Designing a minibinder against a DUF892 family protein from Bacteroidota

Target: MLKLNIHFSLTSTISDLNKQLQQLPPKKIAEICVRIAKHKKENKELLDYLLNESDDEDGFREKIKAETEQQFQDMNRSNLYLAKKSLRKILRMINKNCRFSGNKETEAILLIHFCKTLKASDIPYYDSQVLINMYANQQKKIATAISKLHEDLQFDYLKEMEFL

Starting binder: NKKLIKALEKLAESLEKDIEELEKKIKKNPGSKSKSQKKLKPELKSRINLYKFVEKMIEKYKEKQ

Structure prediction before any mutation:
Amino acid sequence: MLKLNIHFSLTSTISDLNKQLQQLPPKKIAEICVRIAKHKKENKELLDYLLNESDDEDGFREKIKAETEQQFQDMNRSNLYLAKKSLRKILRMINKNCRFSGNKETEAILLIHFCKTLKASDIPYYDSQVLINMYANQQKKIATAISKLHEDLQFDYLKEMEFL
Amino acid sequence: NKKLIKALEKLAESLEKDIEELEKKIKKNPGSKSKSQKKLKPELKSRINLYKFVEKMIEKYKEKQ
């Protein structure tokens, strides 16, 4: 199906909302941001990223790498079913944080780090077709993210993938 | 742009060698259940997928010239 049914939205566009926000005093904008953060946990987490992490993307990357390594260390690996659940939880955490930054280089860095950590672990992912597919899917996402980077960066990251 | 294409072609050649070596290792000990042998199939899959991706990049950049 090449076209969806046309449905007119009752919600203002992002452009219209931006114009409305620019008319407000700073204290009122802050109140609205806090209200949005209280509405959903992920909104609070995004606001925290924007206020405290977005001006130091390298520091943000190192924080998420450290959390990834901690969750690998703490995961239940008594069998592959439990390991699979833990690995999916780690990937959800990584993907959530990649959505906060919106930075494709961050996505490539964090997913390369995940793949290296899994490969270096004693988890026998090669005994499960589900885990083999999960690993391959991350490599596909990494390559796609690299393709969106500046040309000067693409080769170096593709070269790193040769070791995954 | 020529420099990037040349580098990607060199990477593609390295990946071809990796793939050939992995295929030989798999055939040499078929059905082995050792940890090192079990890892070969996911590694081969990784190298083939990366090779295909790099080849598409090379084609895309050559068409832009």
């Amino acid at each position: 199906m090449l076209k969806l049914n046309i449905h007119f939205s009752l919600t203002s566009t992002i452009s219209d909302l931006n114009k409305q926000l620019q008319q407000l005093p700073p204290k009122k904008i802050a109140e609205i941001c806090v209200r949005i953060a209280k509405h959903k946990k992920e909104n609070k987490e995004l606001l925290d990223y924007l206020l405290n992490e977005s001006d130091d993307e390298d520091g943000f990357r190192e924080k998420i790498k450290a959390e990834t390594e901690q969750q690998f260390q703490d995961m239940n690996r008594s069998n592959l079913y439990l390991a699979k659940k833990s690995l999916r939880k780690i990937l959800r955490m990584i993907n959530k944080n990649c959505r906060f930054s919106g930075n494709k280089e961050t996505e490539a860095i964090l997913l390369i780090h995940f793949c290296k950590t899994l490969k270096a672990s004693d988890i026998p992912y090669y005994d499960s077709q589900v885990l083999i597919n999960m690993y391959a899917n991350q490599q596909k996402k990494i390559a796609t993210a690299i393709s969106k980077l500046h040309e000067d960066l693409q080769f170096d990251y593709l070269k790193e993938m040769e070791f995954l | 742009n020529k420099k990037l294409i040349k580098a990607l072609e060199k990477l593609a050649e390295s990946l071809e060698k990796d793939i050939e070596e992995l295929e030989k290792k798999i055939k040499k000990n078929p059905g082995s259940k050792s940890k090192s042998q079990k890892k070969l199939k996911p590694e081969l899959k990784s190298r083939i997928n990366l090779y295909k991706f790099v080849e598409k990049m090379i084609e895309k950049y050559k068409e832009k010239q």

Nothing here was tested experimentally: all structures and effects on binding are a model's predictions.

1. Problem: Binder Asp18, in helix 1, lies near the target's like-charged Glu162; Lys38, in helix 2, touches target Tyr126 and salt-bridges Asp127. Does Asp18Gln + Lys38Arg make predicted binding worse or better? Solution: Better. Gln18 hydrogen-bonds to Glu162's backbone and touches target Phe163, while Arg38 keeps the salt bridge. Relieved repulsion may help, though neither mutation is isolated. This variant becomes the incumbent, the best design so far.

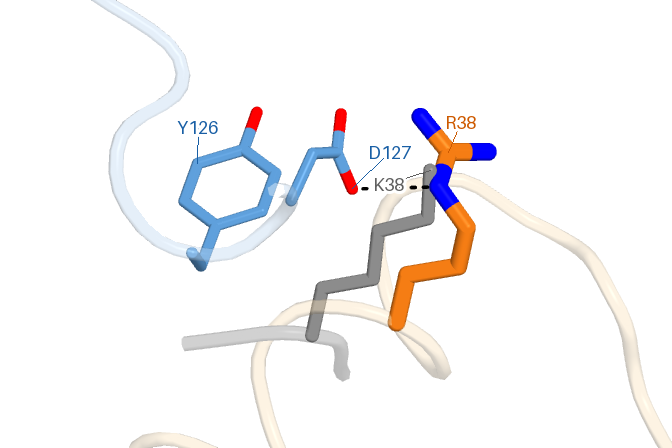
Lys38Arg beside Tyr126 and Asp127, with the old side chain gray, the new one orange and target residues blue. Here and below, any dashes link polar atoms that lie close in one sampled model; the description keeps to bonds found in a majority of the models.

2. Problem: Gln18 contacts target Glu162 and Phe163. How does Gln18Glu change predicted affinity? Solution: It lowers it. Both contacts give way to an acid facing Glu162, probably restoring the repulsion. Gln18 stays.

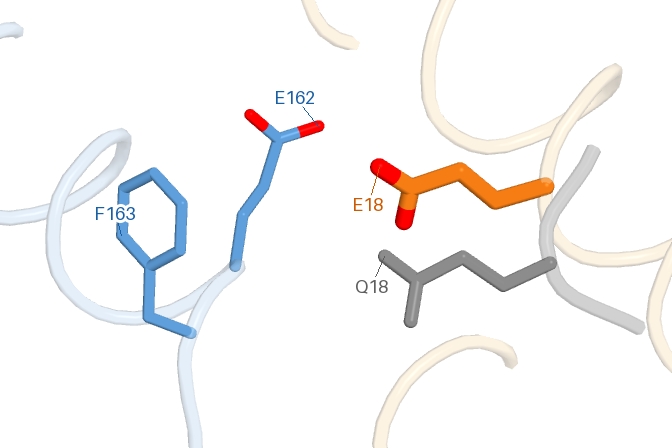
Gln18Glu with target Glu162 and Phe163.

3. Problem: Glu43, in helix 2, salt-bridges target Lys119. Is Glu43Pro expected to reduce affinity? Solution: Yes. Pro43 makes no lasting contact, and neighboring Pro42 loses target Ile132. Proline cannot pair with lysine and may distort the helix. Glu43 stays.

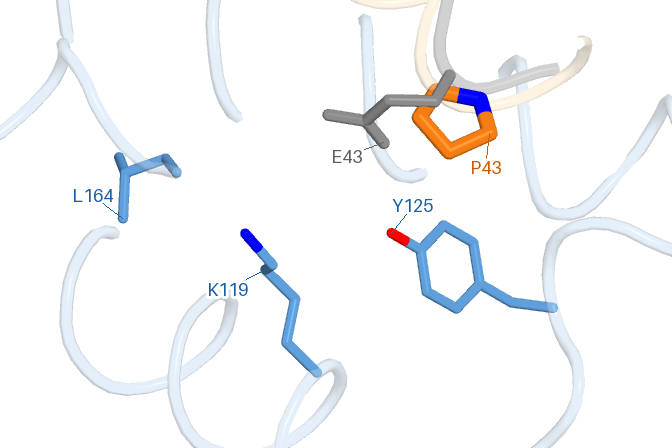
Glu43Pro with target Lys119, Tyr125 and Leu164.

4. Problem: Gln18 bonds to the backbone of target Glu162, and Glu43 pairs with target Lys119. Does modelled binding improve or worsen with Gln18Arg + Glu43Asp? Solution: It worsens. Neither replacement holds a contact. Arginine may fit poorly and aspartate may be too short, but their effects cannot be separated. The incumbent stands.

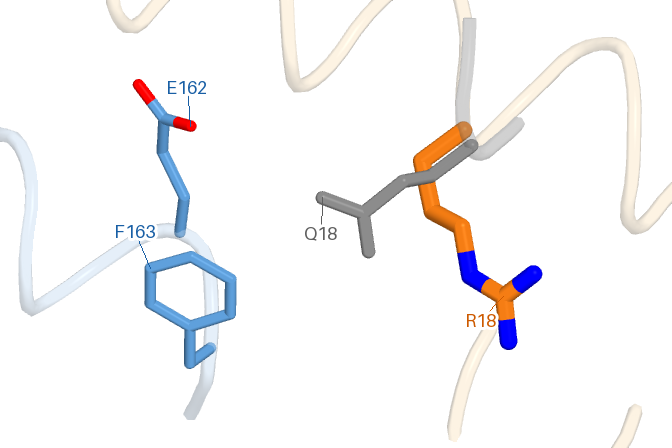
Gln18Arg with target Glu162 and Phe163.

5. Problem: Lys39, in helix 2, rests against target Tyr126, and Glu43 pairs with target Lys119. What does Lys39Pro + Glu43Leu do to computed affinity? Solution: It lowers it sharply. Both positions disengage, and binder Gln18 and Pro42 lose target Phe163 and Ile132, respectively. Helix strain from proline may compound the lost contacts. Neither mutation is kept.

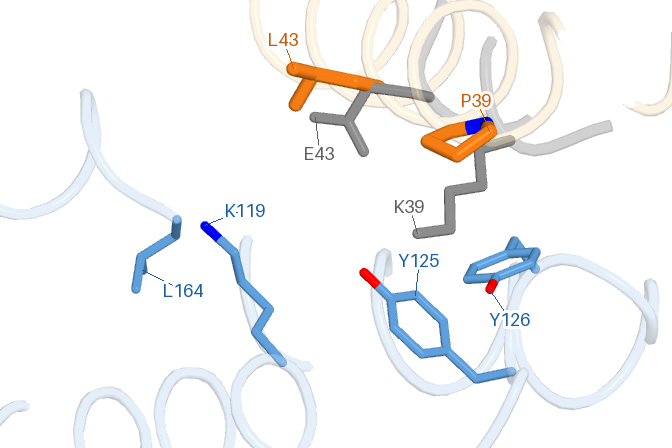
Lys39Pro + Glu43Leu with target Lys119, Tyr125, Tyr126 and Leu164.

6. Problem: Lys39 leans on target Tyr126. Does Lys39Glu reduce predicted affinity? Solution: No, it stays about level. Glu39 also touches the ring, suggesting that this contact depends little on charge. Lys39 stays.

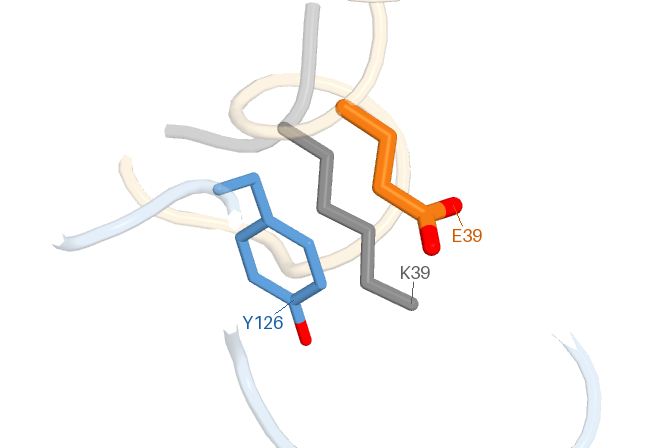
Lys39Glu with target Tyr126.

7. Problem: Phe53, in helix 2, lies against target Lys140 and Ala143. Is binding worse or better with Phe53Arg? Solution: Worse, the model predicts. Arg53 retains only Ala143. A charged group probably substitutes poorly for a nonpolar ring here, particularly near Lys140. Phe53 stays.

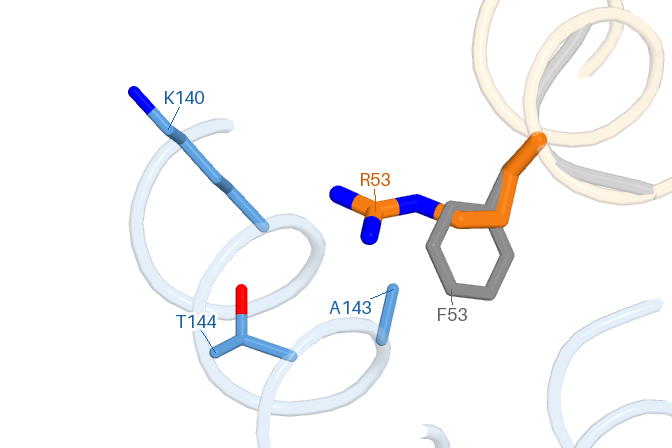
Phe53Arg with target Lys140, Ala143 and Thr144, the old binder overlaid on the new pose.

8. Problem: Leu50, in helix 2, touches target Gln139 and Met161. How does Leu50Ala change expected affinity? Solution: Hardly at all. Ala50 only grazes Met161, but new contacts may compensate, including binder Leu8 with target Phe155 and the backbone of binder Ser46 with Gln139. The incumbent stands.

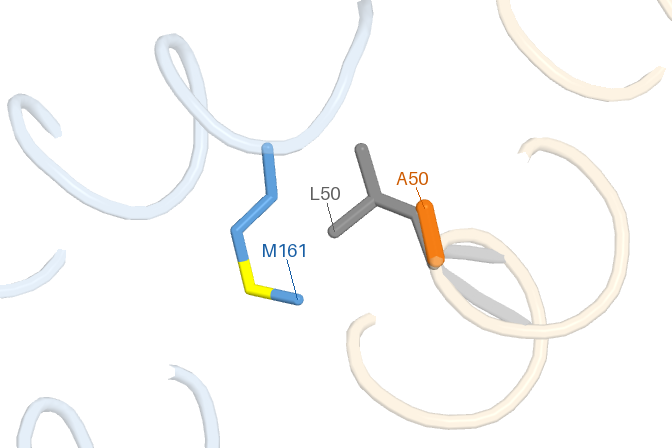
Leu50Ala with target Met161, the old binder overlaid on the new pose.

9. Problem: Leu11, in helix 1, sits against target Met161 and Glu162. Does Leu11Ile reduce modelled affinity? Solution: Yes. Ile11 meets target Phe155 and Lys159 instead. It is equally large but branches nearer the backbone, so shape probably matters here. Leu11 stays.

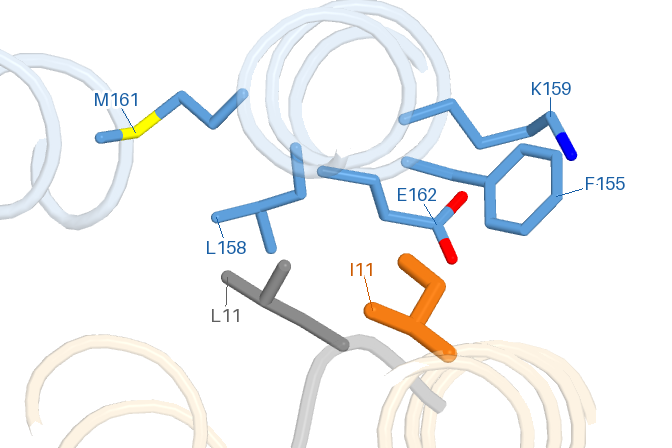
Leu11Ile with target Phe155, Leu158, Lys159, Met161 and Glu162.

10. Problem: Ala7, in helix 1, touches target Phe155. Does predicted binding get worse or better with Ala7Tyr? Solution: Worse. Tyr7 adds contact with target Leu158 and a hydrogen bond to Glu162, but binder Gln18 loses target Phe163 and binder Arg47 loses its bond to the backbone of target Leu164. The bulky ring may unseat the binder. Ala7 stays.

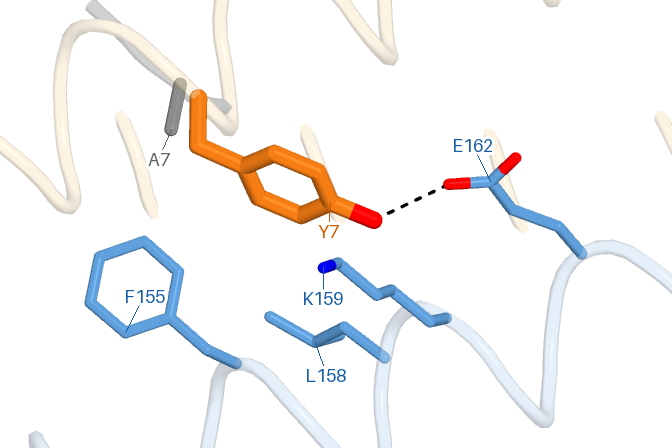
Ala7Tyr with target Phe155, Leu158, Lys159 and Glu162, the old binder overlaid on the new pose.

11. Problem: Leu11 contacts target Met161 and Glu162. How does Leu11Phe change computed affinity? Solution: It raises it. Phe11 keeps both partners and adds target Leu158. The ring seems to fill this largely nonpolar patch better, although binder Gln18 loses target Phe163 and binder Phe53 loses target Ala143. This is the new incumbent.

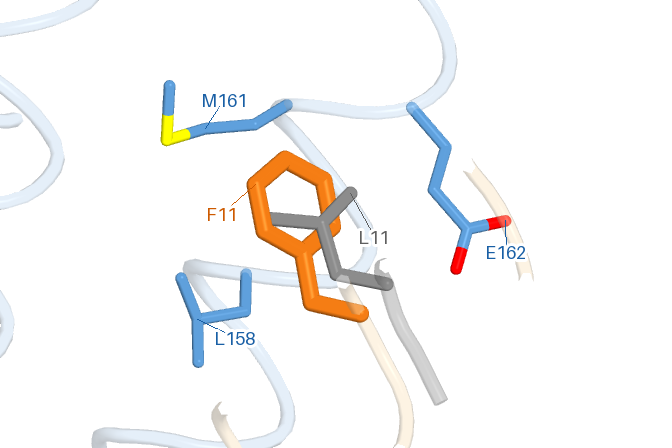
Leu11Phe with target Leu158, Met161 and Glu162.

12. Problem: In helix 2, Glu43 pairs with target Lys119 and Asn49 hydrogen-bonds to target Lys140. Is Glu43Asn + Asn49Phe predicted to reduce affinity? Solution: No, it is roughly unchanged. The binder shifts, with Asn43 skimming target Lys119 and Leu164, and Phe49 covering Gln139, Lys140 and Ala143. New packing may offset the lost polar bonds. Neither mutation is kept.

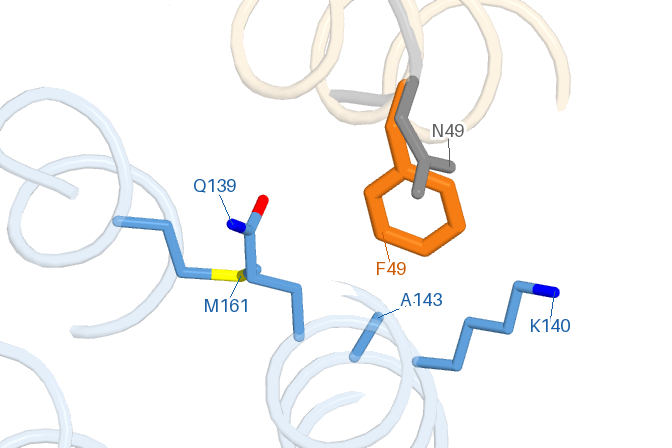
Asn49Phe with target Gln139, Lys140, Ala143 and Met161, the old binder overlaid on the new pose.

13. Problem: Ser14, in helix 1, touches and hydrogen-bonds to target Glu162. Is expected binding worse or better with Ser14Val? Solution: Neither. Val14 keeps the contact without the bond, so the hydroxyl appears dispensable. Ser14 stays.

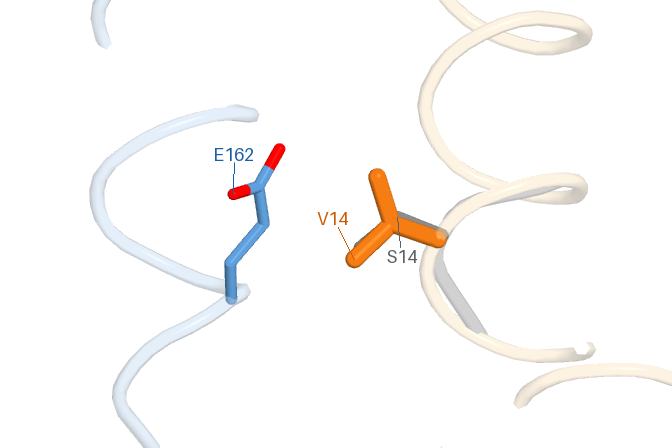
Ser14Val with target Glu162.

14. Problem: Asn49 hydrogen-bonds to target Lys140. How does Asn49Gln change predicted affinity? Solution: It leaves it about the same. The longer amide merely brushes target Asn133, Ala136 and Lys140, suggesting that the bond contributes little. Asn49 stays.

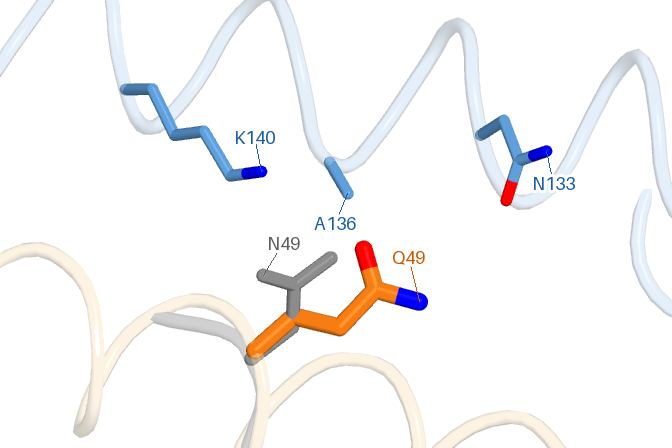
Asn49Gln with target Asn133, Ala136 and Lys140.

15. Problem: Phe53 rests on target Lys140. Does Phe53Asp reduce modelled affinity? Solution: Yes, greatly. The model cannot place this variant reliably, so its contacts are unknown. With both arginine and aspartate faring worse, this position probably needs nonpolar bulk. Phe53 stays.

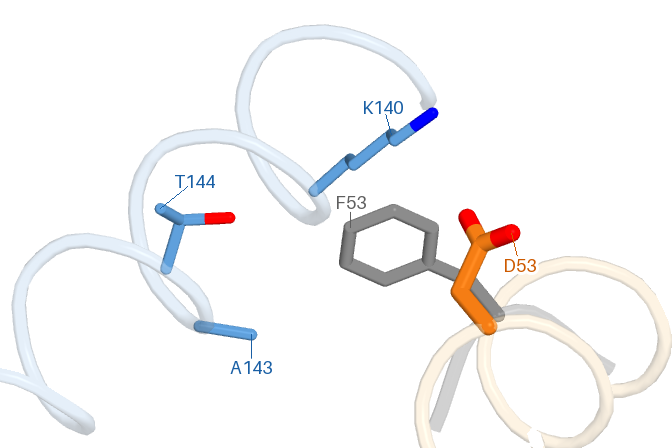
Phe53Asp with target Lys140, Ala143 and Thr144.

16. Problem: Leu4, in helix 1, touches target Ser147 and Gln154; Met57, in helix 2, touches target Ala143. Does computed binding get worse or better with Leu4Val + Met57Leu? Solution: Worse. Val4 keeps both partners, but Leu57 only grazes target Ala143, Thr144 and Ser147, and binder Glu43 loses its salt bridge. Shorter side chains may loosen the fit, though neither mutation can be singled out. The incumbent stands.

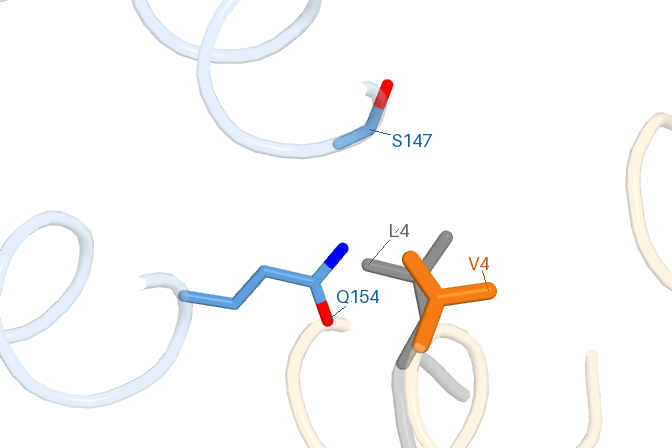
Leu4Val with target Ser147 and Gln154.

17. Problem: Ser46, in helix 2, makes only glancing contact with target Tyr135 and Gln139. How does Ser46Val change predicted affinity? Solution: It raises it. Val46 nestles against target Tyr135 and Ala136, its methyl groups probably covering nonpolar surface that serine leaves open. This variant becomes the incumbent.

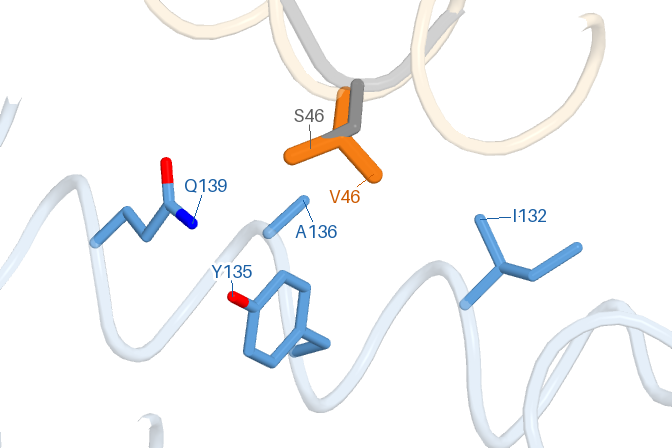
Ser46Val with target Ile132, Tyr135, Ala136 and Gln139.

18. Problem: Lys3, in helix 1, lies against and salt-bridges target Glu151. Is Lys3Gly expected to reduce affinity? Solution: No, it changes little. Gly3 scarcely reaches target Glu151 and Gln154, so this salt bridge near the binder's end seems to add little. Lys3 stays.

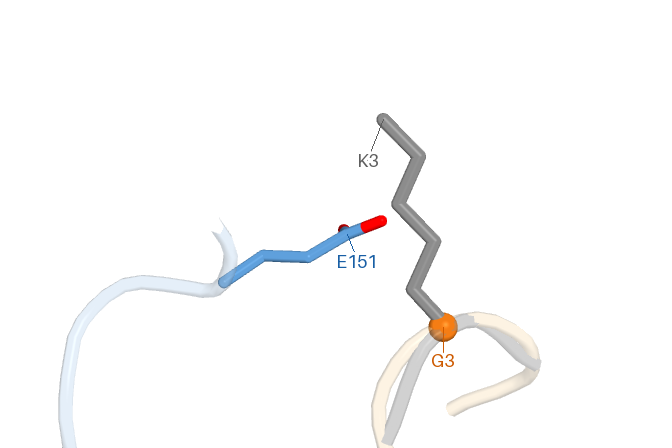
Lys3Gly with target Glu151.

The best design carries Leu11Phe + Asp18Gln + Lys38Arg + Ser46Val. It is predicted to bind far better than the starting binder, with a confidently modelled interface.

Final binder: NKKLIKALEKFAESLEKQIEELEKKIKKNPGSKSKSQRKLKPELKVRINLYKFVEKMIEKYKEKQ

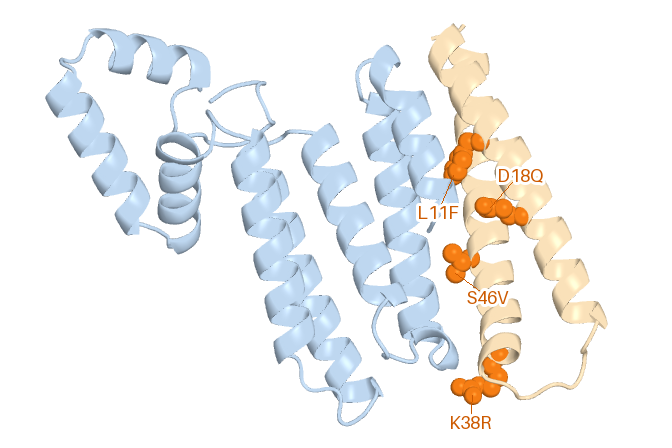
The final complex, with the target pale blue, the binder pale orange and side chains that differ from the start as orange spheres.

For this target, the predictions favor well-fitted nonpolar side chains at three binder positions: phenylalanine at 11 against target Leu158, Met161 and Glu162; valine at 46 against Tyr135 and Ala136; and phenylalanine at 53 against Lys140. They also favor neutral glutamine at 18, bonded to the backbone of target Glu162. Binder Arg38 and Glu43 pair with target Asp127 and Lys119, although arginine's own contribution is unknown and Glu43 can be replaced without predicted loss in the variant that also carries Phe49.

Binder positions 3, 14, 39, 49 and 50 tolerate at least some change. The predictions argue against an acid at 18, either charge at 53, isoleucine at 11, bulky tyrosine at 7 and proline at 43. Changing Lys39 to proline alongside Glu43Leu, or shortening positions 4 and 57 together, is also disfavored.